The target was the SAM domain of the liprin-beta homolog from Caenorhabditis elegans.

Target sequence: WRSEQLADWIAEIGYPQYMNEVSRHVRSGRHFLNMSMNEYEGVLNIKNPVHRKRVAILLRRIEED

Starting minibinder sequence: SRKVREELLKLFRAWINSLSPEDVATVKKIVAGYRKNGGAFSEEVLRALPDDVAVVKDIVLEETGEKISDKEAIASLIDILAQVLAEYDAANS

Predicted structure:
């Protein structure tokens, strides 16, 4: 997974407002999976705790596939 | 289950405390509307709080393996928010 694919993915799940920060700061799917909630907030600017939780759950489901 | 309820309370406490007082007031109106009108208000809840409804469904699936309907998720969400808003009001009185 490349940063461009991850940026497209976050827009597809309903959060296009986070595409730019994902593209800039997330290097791979493994990197994204290993980021903490604090990093989602501080690095990706995902200020909504509900959005952070949804992103974490949906990303983990992709890994399981 | 108790694990699901505890997880939902933790998340929605964080969410409510992240909102402006104006947005908290909007959530209070939604909770009150659902409690007054019941299931007839479900579409309004889903339109107003789509991510909140979705995350309830996601957490229930993660913790129990059960896929619940939007109506079931909304009923759970409103119950959780009623408790969180009561706690919020007590803390800010």
């Amino acid at each position: 997974w490349r940063s461009e694919q991850l940026a497209d993915w976050i827009a597809e799940i309903g959060y296009p407002q986070y595409m730019n920060e994902v593209s800039r700061h997330v290097r791979s799917g493994r990197h994204f999976l290993n980021m903490s909630m604090n990093e989602y907030e501080g690095v990706l600017n995902i200020k909504n705790p509900v959005h952070r939780k949804r992103v974490a759950i949906l990303l983990r489901r992709i890994e399981e596939d | 289950s108790r694990k699901v309820r505890e997880e939902l309370l933790k998340l929605f406490r964080a969410w409510i405390n992240s909102l402006s007082p104006e947005d908290v007031a909007t959530v209070k109106k939604i909770v009150a509307g659902y409690r007054k009108n019941g299931g007839a208000f479900s579409e309004e809840v889903l339109r107003a709080l789509p991510d909140d409804v979705a995350v309830v469904k996601d957490i229930v699936l993660e913790e129990t393996g059960e896929k619940i309907s939007d109506k079931e998720a909304i009923a759970s969400l409103i119950d959780i928010l009623a408790q969180v808003l009561a706690e919020y009001d007590a803390a800010n009185s």

Every structure described here, and every gain, loss or lack of change in binding, was estimated by computation rather than measured.

The first mutant changed binder Leu11 to Val. In helix 1 of the starting design, the leucine lay against target Pro49, Val50 and Lys53. The edit was predicted to be neutral, and the starting design remained the current lead. Valine kept Val50 and Lys53 but lost Pro49, while binder Glu7 came to rest on Lys53, perhaps compensating for the shorter side chain.

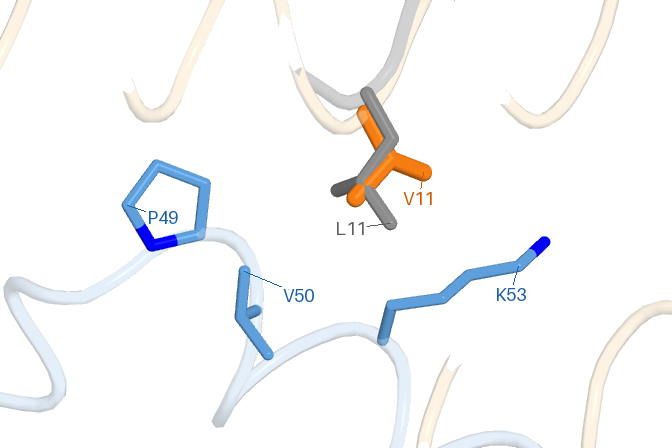
Binder Leu11 to Val beside target Pro49, Val50 and Lys53, with the old side chain in gray, the new one in orange and target residues in blue. Here and below, any dashes link polar atoms that lie close in one sampled model; the text goes by what most predictions agree on, which may be fewer bonds.

The next mutant combined Leu11 to Met, at the same patch, with Glu62 to Gly in helix 4, where the glutamate formed a salt bridge with target Arg60. It was predicted to bind far worse, and no reliable binding arrangement emerged. The longer methionine may have fitted poorly, or glycine may have loosened the helix; the two effects could not be separated.

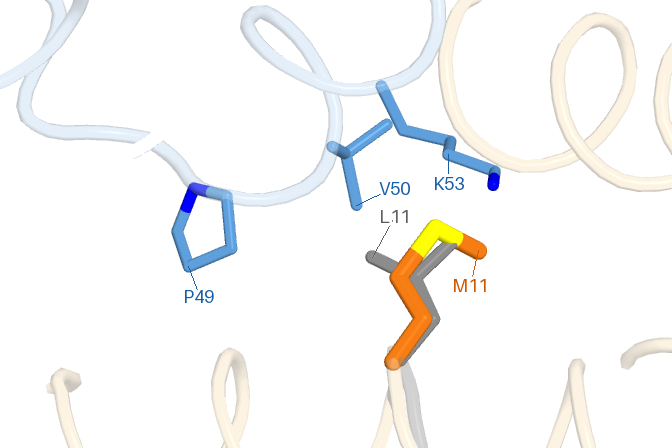
Leu11 to Met, overlaid on the lead's pose, with target Pro49, Val50 and Lys53.

Four binder edits were then made together: Phe12 to Tyr, Trp15 to Ile, Leu61 to Tyr and Glu62 to Ala. Trp15 rested on target Val50, which Phe12 only grazed; Leu61 brushed target Arg61, and Glu62 paired with target Arg60. The set was expected to reduce affinity sharply. The complex could not be modelled with confidence, so loss of the broad tryptophan ring was only one possible cause.

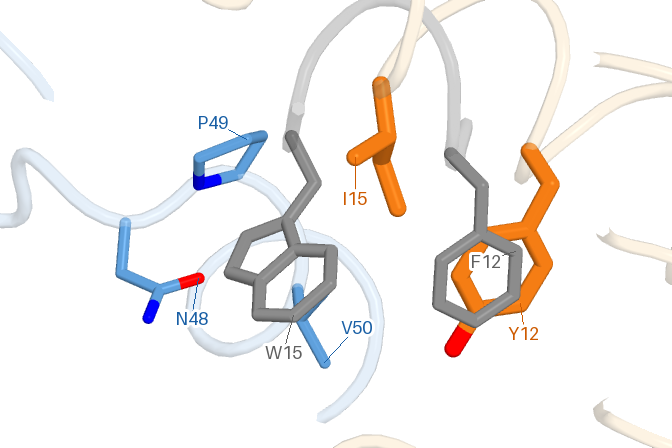
Trp15 to Ile and Phe12 to Tyr near target Asn48, Pro49 and Val50.

Binder Asp51, in helix 4, packed against and hydrogen-bonded to target Tyr15 and His51, and formed a salt bridge with target Arg54. Changing Asp51 to Ala was predicted to be strongly deleterious and left the binder's placement uncertain. A methyl group can make none of these polar interactions, which suggested that the aspartate served as an anchor.

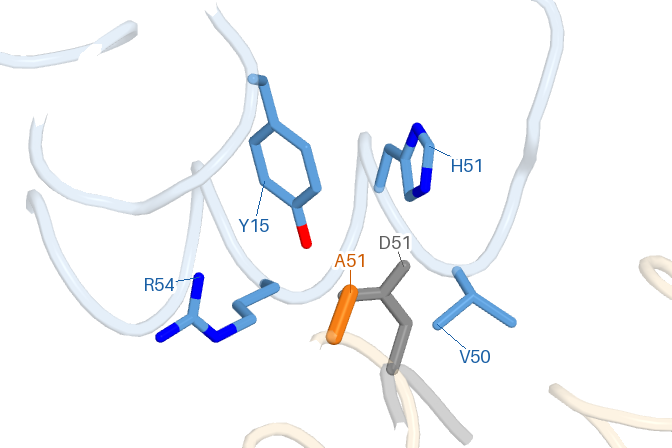
Asp51 to Ala with target Tyr15, Val50, His51 and Arg54.

Leu61 to Tyr was next tested alone, replacing a binder residue that scarcely reached target Arg61. The mutant was predicted to bind about as well as the current lead, which was retained. The tyrosine did lie against the arginine, but this contact at the margin of the interface apparently added little.

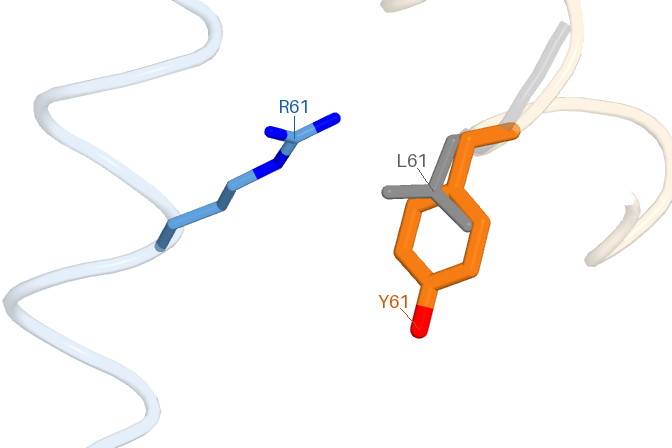
Binder Leu61 to Tyr beside target Arg61.

Another mutant carried Phe12 to Ile, Ala14 to Met, Val55 to Leu and Glu62 to Arg. On the target, Phe12 skimmed Val50, Ala14 touched Pro49, Val55 sat against Val50, Lys53 and Arg54, and Glu62 paired with Arg60. Together the edits were expected to hurt considerably, and they yielded no trustworthy pose. Reversing a charge opposite Arg60 could have caused repulsion, and larger side chains could have crowded the interface, but no single edit could be blamed.

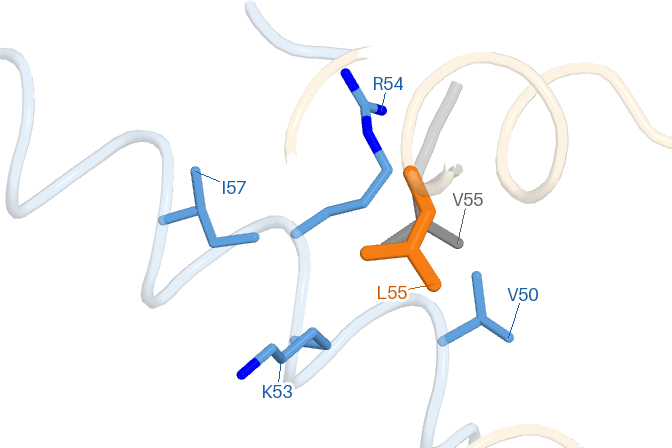
Val55 to Leu, superimposed on the lead's pose, with target Val50, Lys53, Arg54 and Ile57.

Leu61 to Tyr was then paired with Glu62 to Asp, altering the binder's light contact with target Arg61 and its salt bridge to target Arg60. Binding was predicted to be essentially unchanged, so the current lead stood. The aspartate bridged to both arginines, whereas the tyrosine only grazed Arg61. An extra salt bridge here seemed to be worth little, possibly because water competes for exposed charges.

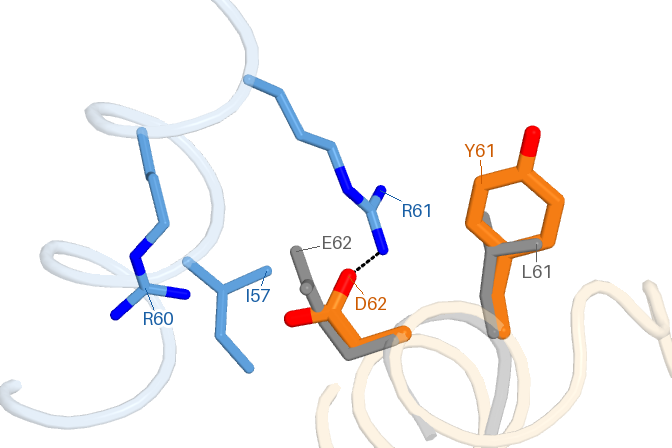
Glu62 to Asp and Leu61 to Tyr with target Ile57, Arg60 and Arg61.

The following mutant joined Ala14 to Glu with Leu61 to Arg. The alanine had packed against target Pro49, and the leucine had made only glancing contact with target Arg61. This pair was predicted to boost binding, and the mutant became the current lead. Binder Glu14 kept the proline contact and added a salt bridge to target Arg52, while binder Arg61 lay against target Arg61 despite their like charges. The new bridge was the more obvious explanation, although neither edit was tested alone.

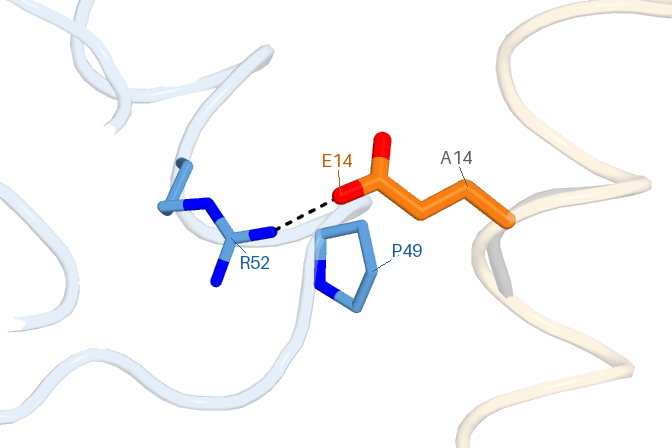
Ala14 to Glu with target Pro49 and Arg52.

Trp15 to Thr and Asp51 to His were introduced into this new lead. The tryptophan covered target Pro49 and Val50, and the aspartate held target Tyr15, His51 and Arg54. The mutant was predicted to bind worse. Threonine reached only Val50; binder Phe12 also settled on Val50, and binder Ser18 left Pro49. The new histidine still packed on target Tyr15 and His51 and hydrogen-bonded to Tyr15, but lost the other hydrogen bond and the salt bridge. Thinner hydrophobic cover and weaker polar anchoring may both have contributed.

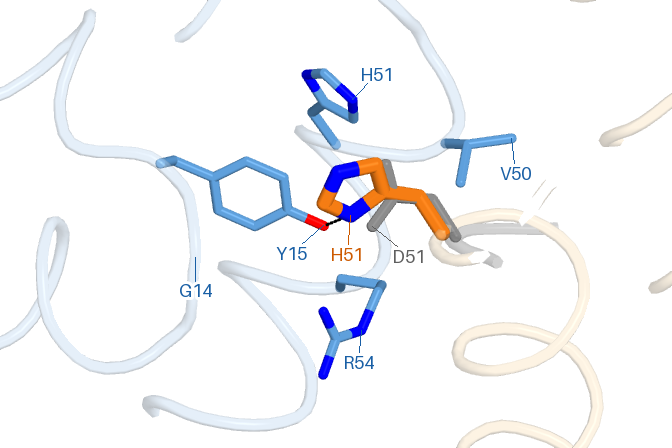
Binder Asp51 to His with target Gly14, Tyr15, Val50, His51 and Arg54.

Next came Leu11 to Val, Phe12 to Leu, Lys29 to Arg and Glu62 to Ala. In the current lead, Leu11 touched target Pro49 and Lys53, Phe12 brushed target Val50, and Lys29, in helix 2, had no consistent target contact. Glu62 lay on target Ile57 and paired with Arg60, but was also near the like-charged target Glu64. The combination was expected to enhance affinity and was carried forward as the current lead.

Val11 now contacted Pro49, Val50 and Lys53, Leu12 still only skimmed Val50, Arg29 stayed clear of the target, and Ala62 just reached Ile57. The Ser18 contact with Pro49 and the Asp51 bridge to Arg54 disappeared. Better seating of helix 1 or relief of repulsion from Glu64 might have explained the gain, but credit could not be assigned. Neither the Arg60 bridge nor the Asp51 bridge appeared essential.

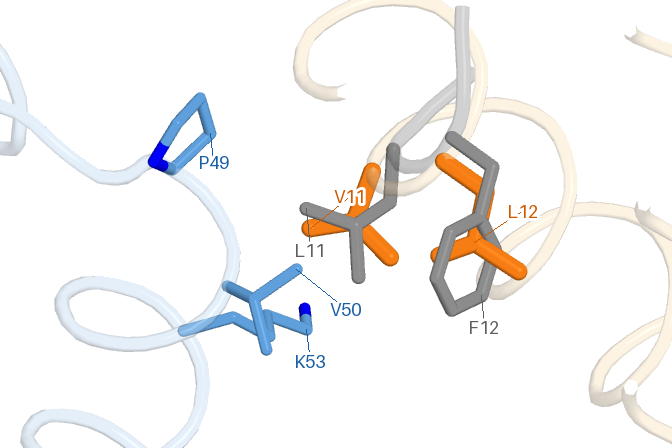
Leu11 to Val and Phe12 to Leu with target Pro49, Val50 and Lys53.

Binder Ile59, in helix 4, rested against target Lys53. Ile59 to Gln was predicted to diminish binding greatly, and no dependable pose was found. The stem of a lysine is hydrocarbon, so a polar amide was probably a poor substitute for the branched, nonpolar side chain that had lain along it.

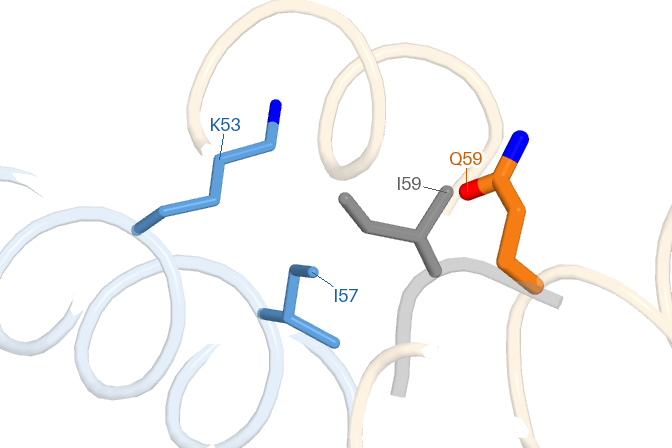
Ile59 to Gln, placed on the lead's pose, with target Lys53 and Ile57.

Val55 to Leu was then made on its own, where the binder valine met target Val50, Lys53 and Arg54. The edit was expected to help, and this mutant became the current lead. Leucine touched the same three residues, so the contacts alone did not explain the gain. It may have filled the space more fully, and it also favors helices more than valine does. Its earlier appearance in a poorly scoring four-edit mutant had been no guide to its effect here.

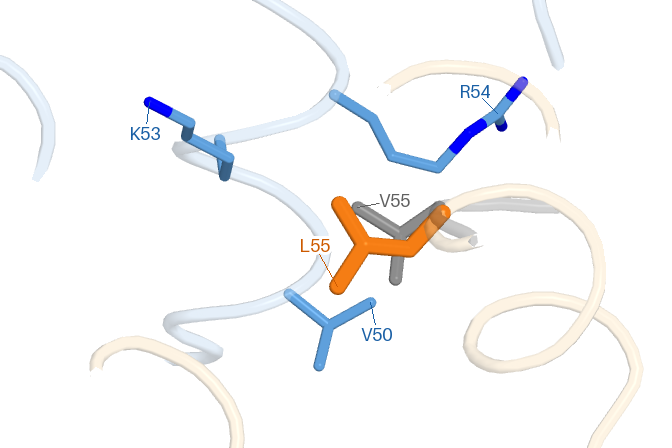
Val55 to Leu with target Val50, Lys53 and Arg54.

In the next mutant, Ile59 to Phe put an aromatic ring at the binder's contact with target Lys53. It was predicted to bind much worse. The phenylalanine touched both Lys53 and target Ile57, but binder Asp58 lost its own contact with Ile57. Taken with the glutamine mutant, this suggested that the position needed the right size and shape as well as nonpolar character.

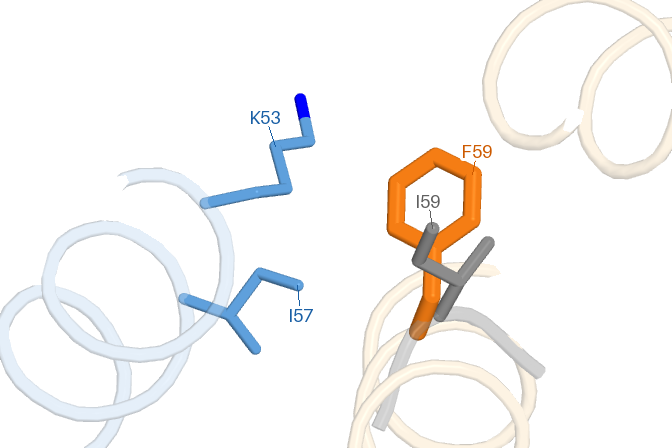
Ile59 to Phe with target Lys53 and Ile57.

Ser18 to Ala removed a hydroxyl from helix 1, at a binder residue that by then only brushed target Pro49. The edit was predicted to be deleterious. Alanine made no lasting contact with the target, but the loss of so faint an interaction did not readily account for the outcome.

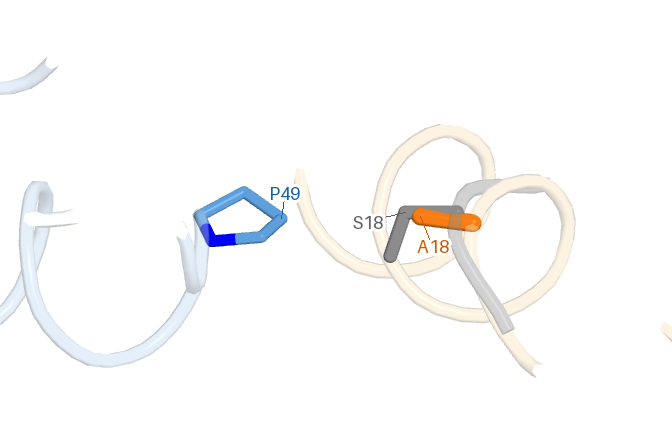
Ser18 to Ala beside target Pro49.

A further mutant combined Glu7 to Ser, Asp52 to Asn, Ala54 to Val and Ile59 to Glu. Binder Glu7 formed a salt bridge with target Lys53, against which Ile59 also packed; Asp52 grazed target Val50, and Ala54 lay on target Arg54. These edits were expected to reduce affinity substantially. Asn52 and Val54 kept their predecessors' contacts, but Ser7 hardly reached Lys53, Glu59 lay on target Ile57 instead, and the two Arg61 side chains parted. Losing two partners of Lys53 at once was a plausible cause, though the edits were not separated.

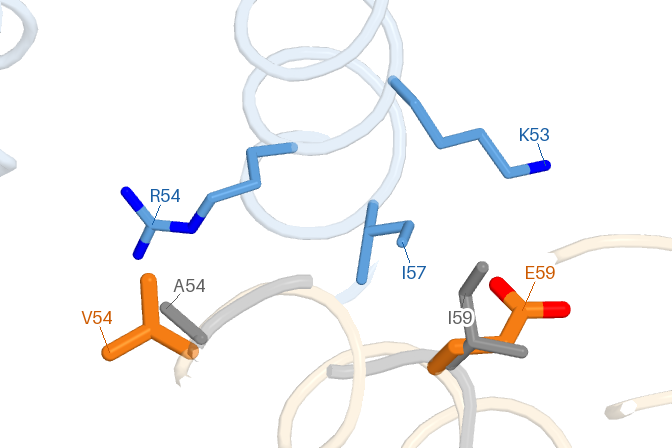
Ile59 to Glu and Ala54 to Val with target Lys53, Arg54 and Ile57.

Val11 to Leu restored the original binder residue where valine now contacted target Pro49, Val50 and Lys53. The reversion was predicted to diminish binding severely, and the binder could no longer be placed with confidence. Since the two residues had been interchangeable in the starting design, the surroundings had probably changed what would fit. Binder Leu55 also leaned on Val50 and Lys53, and may have left too little room for a second leucine.

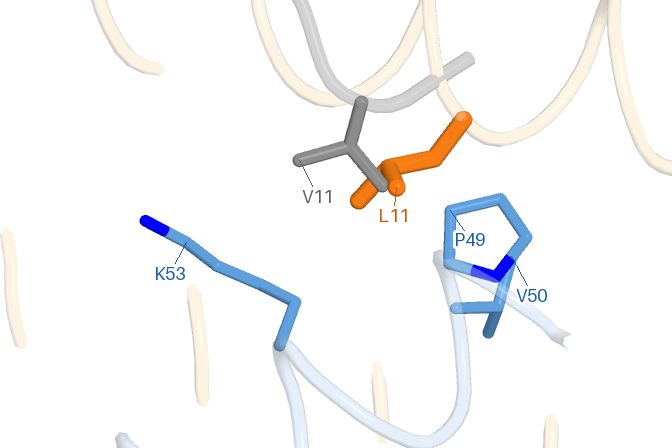
Val11 to Leu with target Pro49, Val50 and Lys53.

Glu14 to Asn was tried together with Ala54 to Tyr. The binder glutamate packed on target Pro49 and bridged to Arg52, although it lay near target Glu41; the alanine sat against target Arg54. The mutant was predicted to bind far worse and gave no credible pose. Asparagine could not have maintained the salt bridge, and tyrosine may have been too bulky for the alanine's place; either could have been responsible.

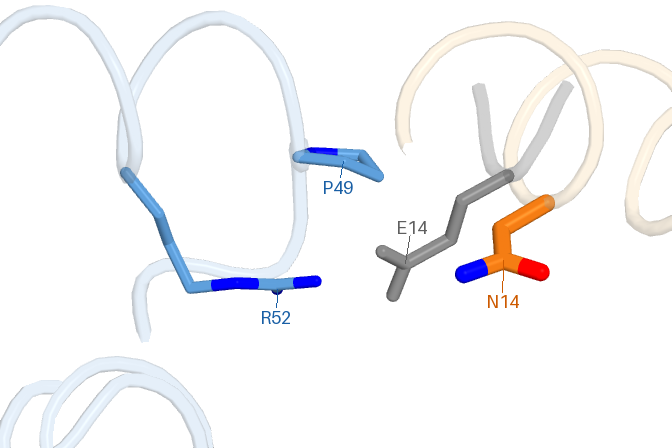
Glu14 to Asn, overlaid on the lead's pose, with target Pro49 and Arg52.

Asp52 to Tyr enlarged a helix 4 residue that made only slight contact with target Val50. This edit was expected to hurt badly. The tyrosine packed on Val50 and hydrogen-bonded to target Asn48, yet binder Trp15 lost its contact with target Pro49. The ring may have gained its own contacts at the expense of the seating of helix 1.

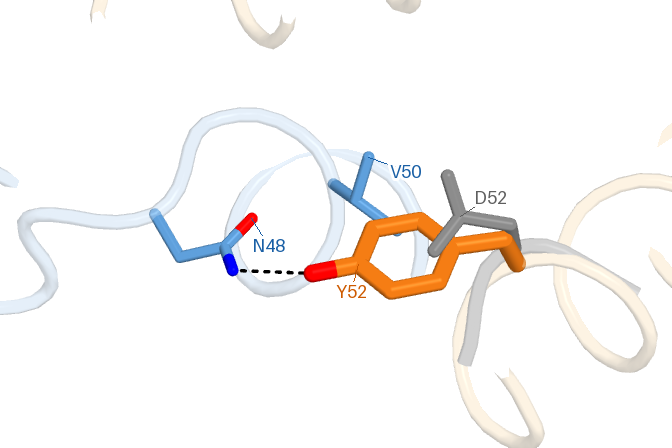
Asp52 to Tyr with target Asn48 and Val50.

Glu14 to Leu and Arg61 to Glu altered the binder's contacts with target Pro49 and Arg52 at one site and with target Arg61 at the other. The pair was predicted to be highly deleterious, with no well-defined complex. In principle, both edits removed a like-charge pairing, with target Glu41 and Arg61 respectively. The accompanying loss of the Arg52 bridge may have mattered more, but this remained an inference from paired edits.

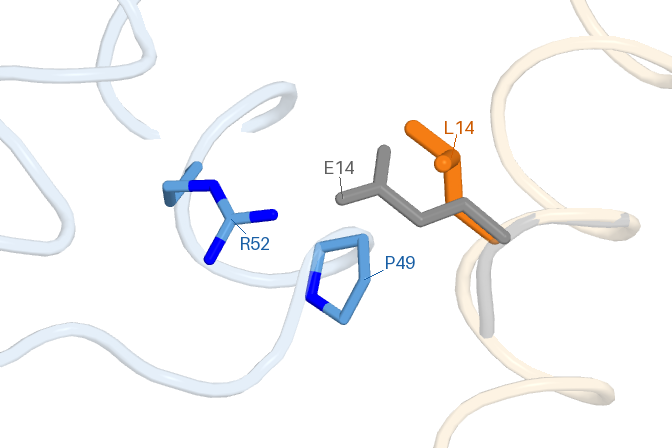
Glu14 to Leu, superimposed on the lead's pose, with target Pro49 and Arg52.

The best design overall was therefore the lead obtained with Val55 to Leu, which also carried Leu11 to Val, Phe12 to Leu, Ala14 to Glu, Lys29 to Arg, Leu61 to Arg and Glu62 to Ala. It was predicted to bind far better than the starting design, through a confidently modelled interface.

Final sequence: SRKVREELLKVLREWINSLSPEDVATVKRIVAGYRKNGGAFSEEVLRALPDDVALVKDIVRAETGEKISDKEAIASLIDILAQVLAEYDAANS

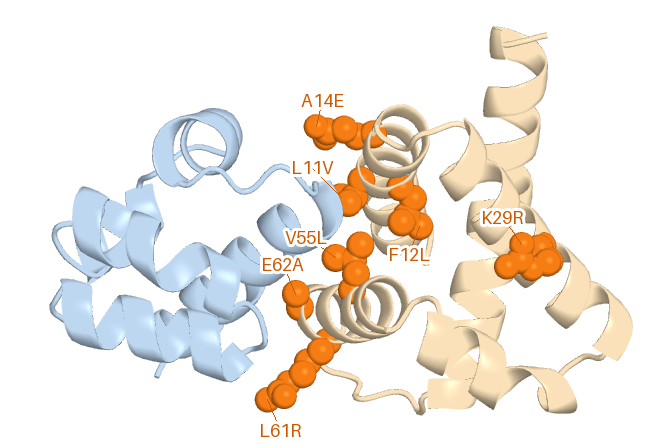
The whole final complex, with the target in pale blue, the binder in pale orange and side chains that differ from the start as orange spheres.

The predictions favored a closely fitted nonpolar surface over target Pro49, Val50 and the stem of Lys53, supplied by binder Val11, Trp15, Leu55 and Ile59. Leucine was preferred to valine at position 55, and in that setting position 11 needed the smaller valine. Around this center, the favored design placed acidic side chains against a largely basic target surface: binder Glu7 with Lys53, Glu14 with Arg52, and Asp58 with Arg54. Binder Asp51 hydrogen-bonded to target Tyr15 and His51 and had the clearest support as a polar anchor. The case for Glu7, Glu14 and Trp15 rested on combined edits, and Asp58 was never varied.

The predictions argued against polar or aromatic replacements for binder Ile59, a bulky ring at position 52, and trimming Asp51 or Ser18 to alanine. Binder positions 61 and 62 were more permissive, and added contacts with target Arg61 did not by themselves improve predicted binding. What this target appeared to want was a snug hydrophobic center with its polar anchors intact, and no side chain large enough to displace its neighbors.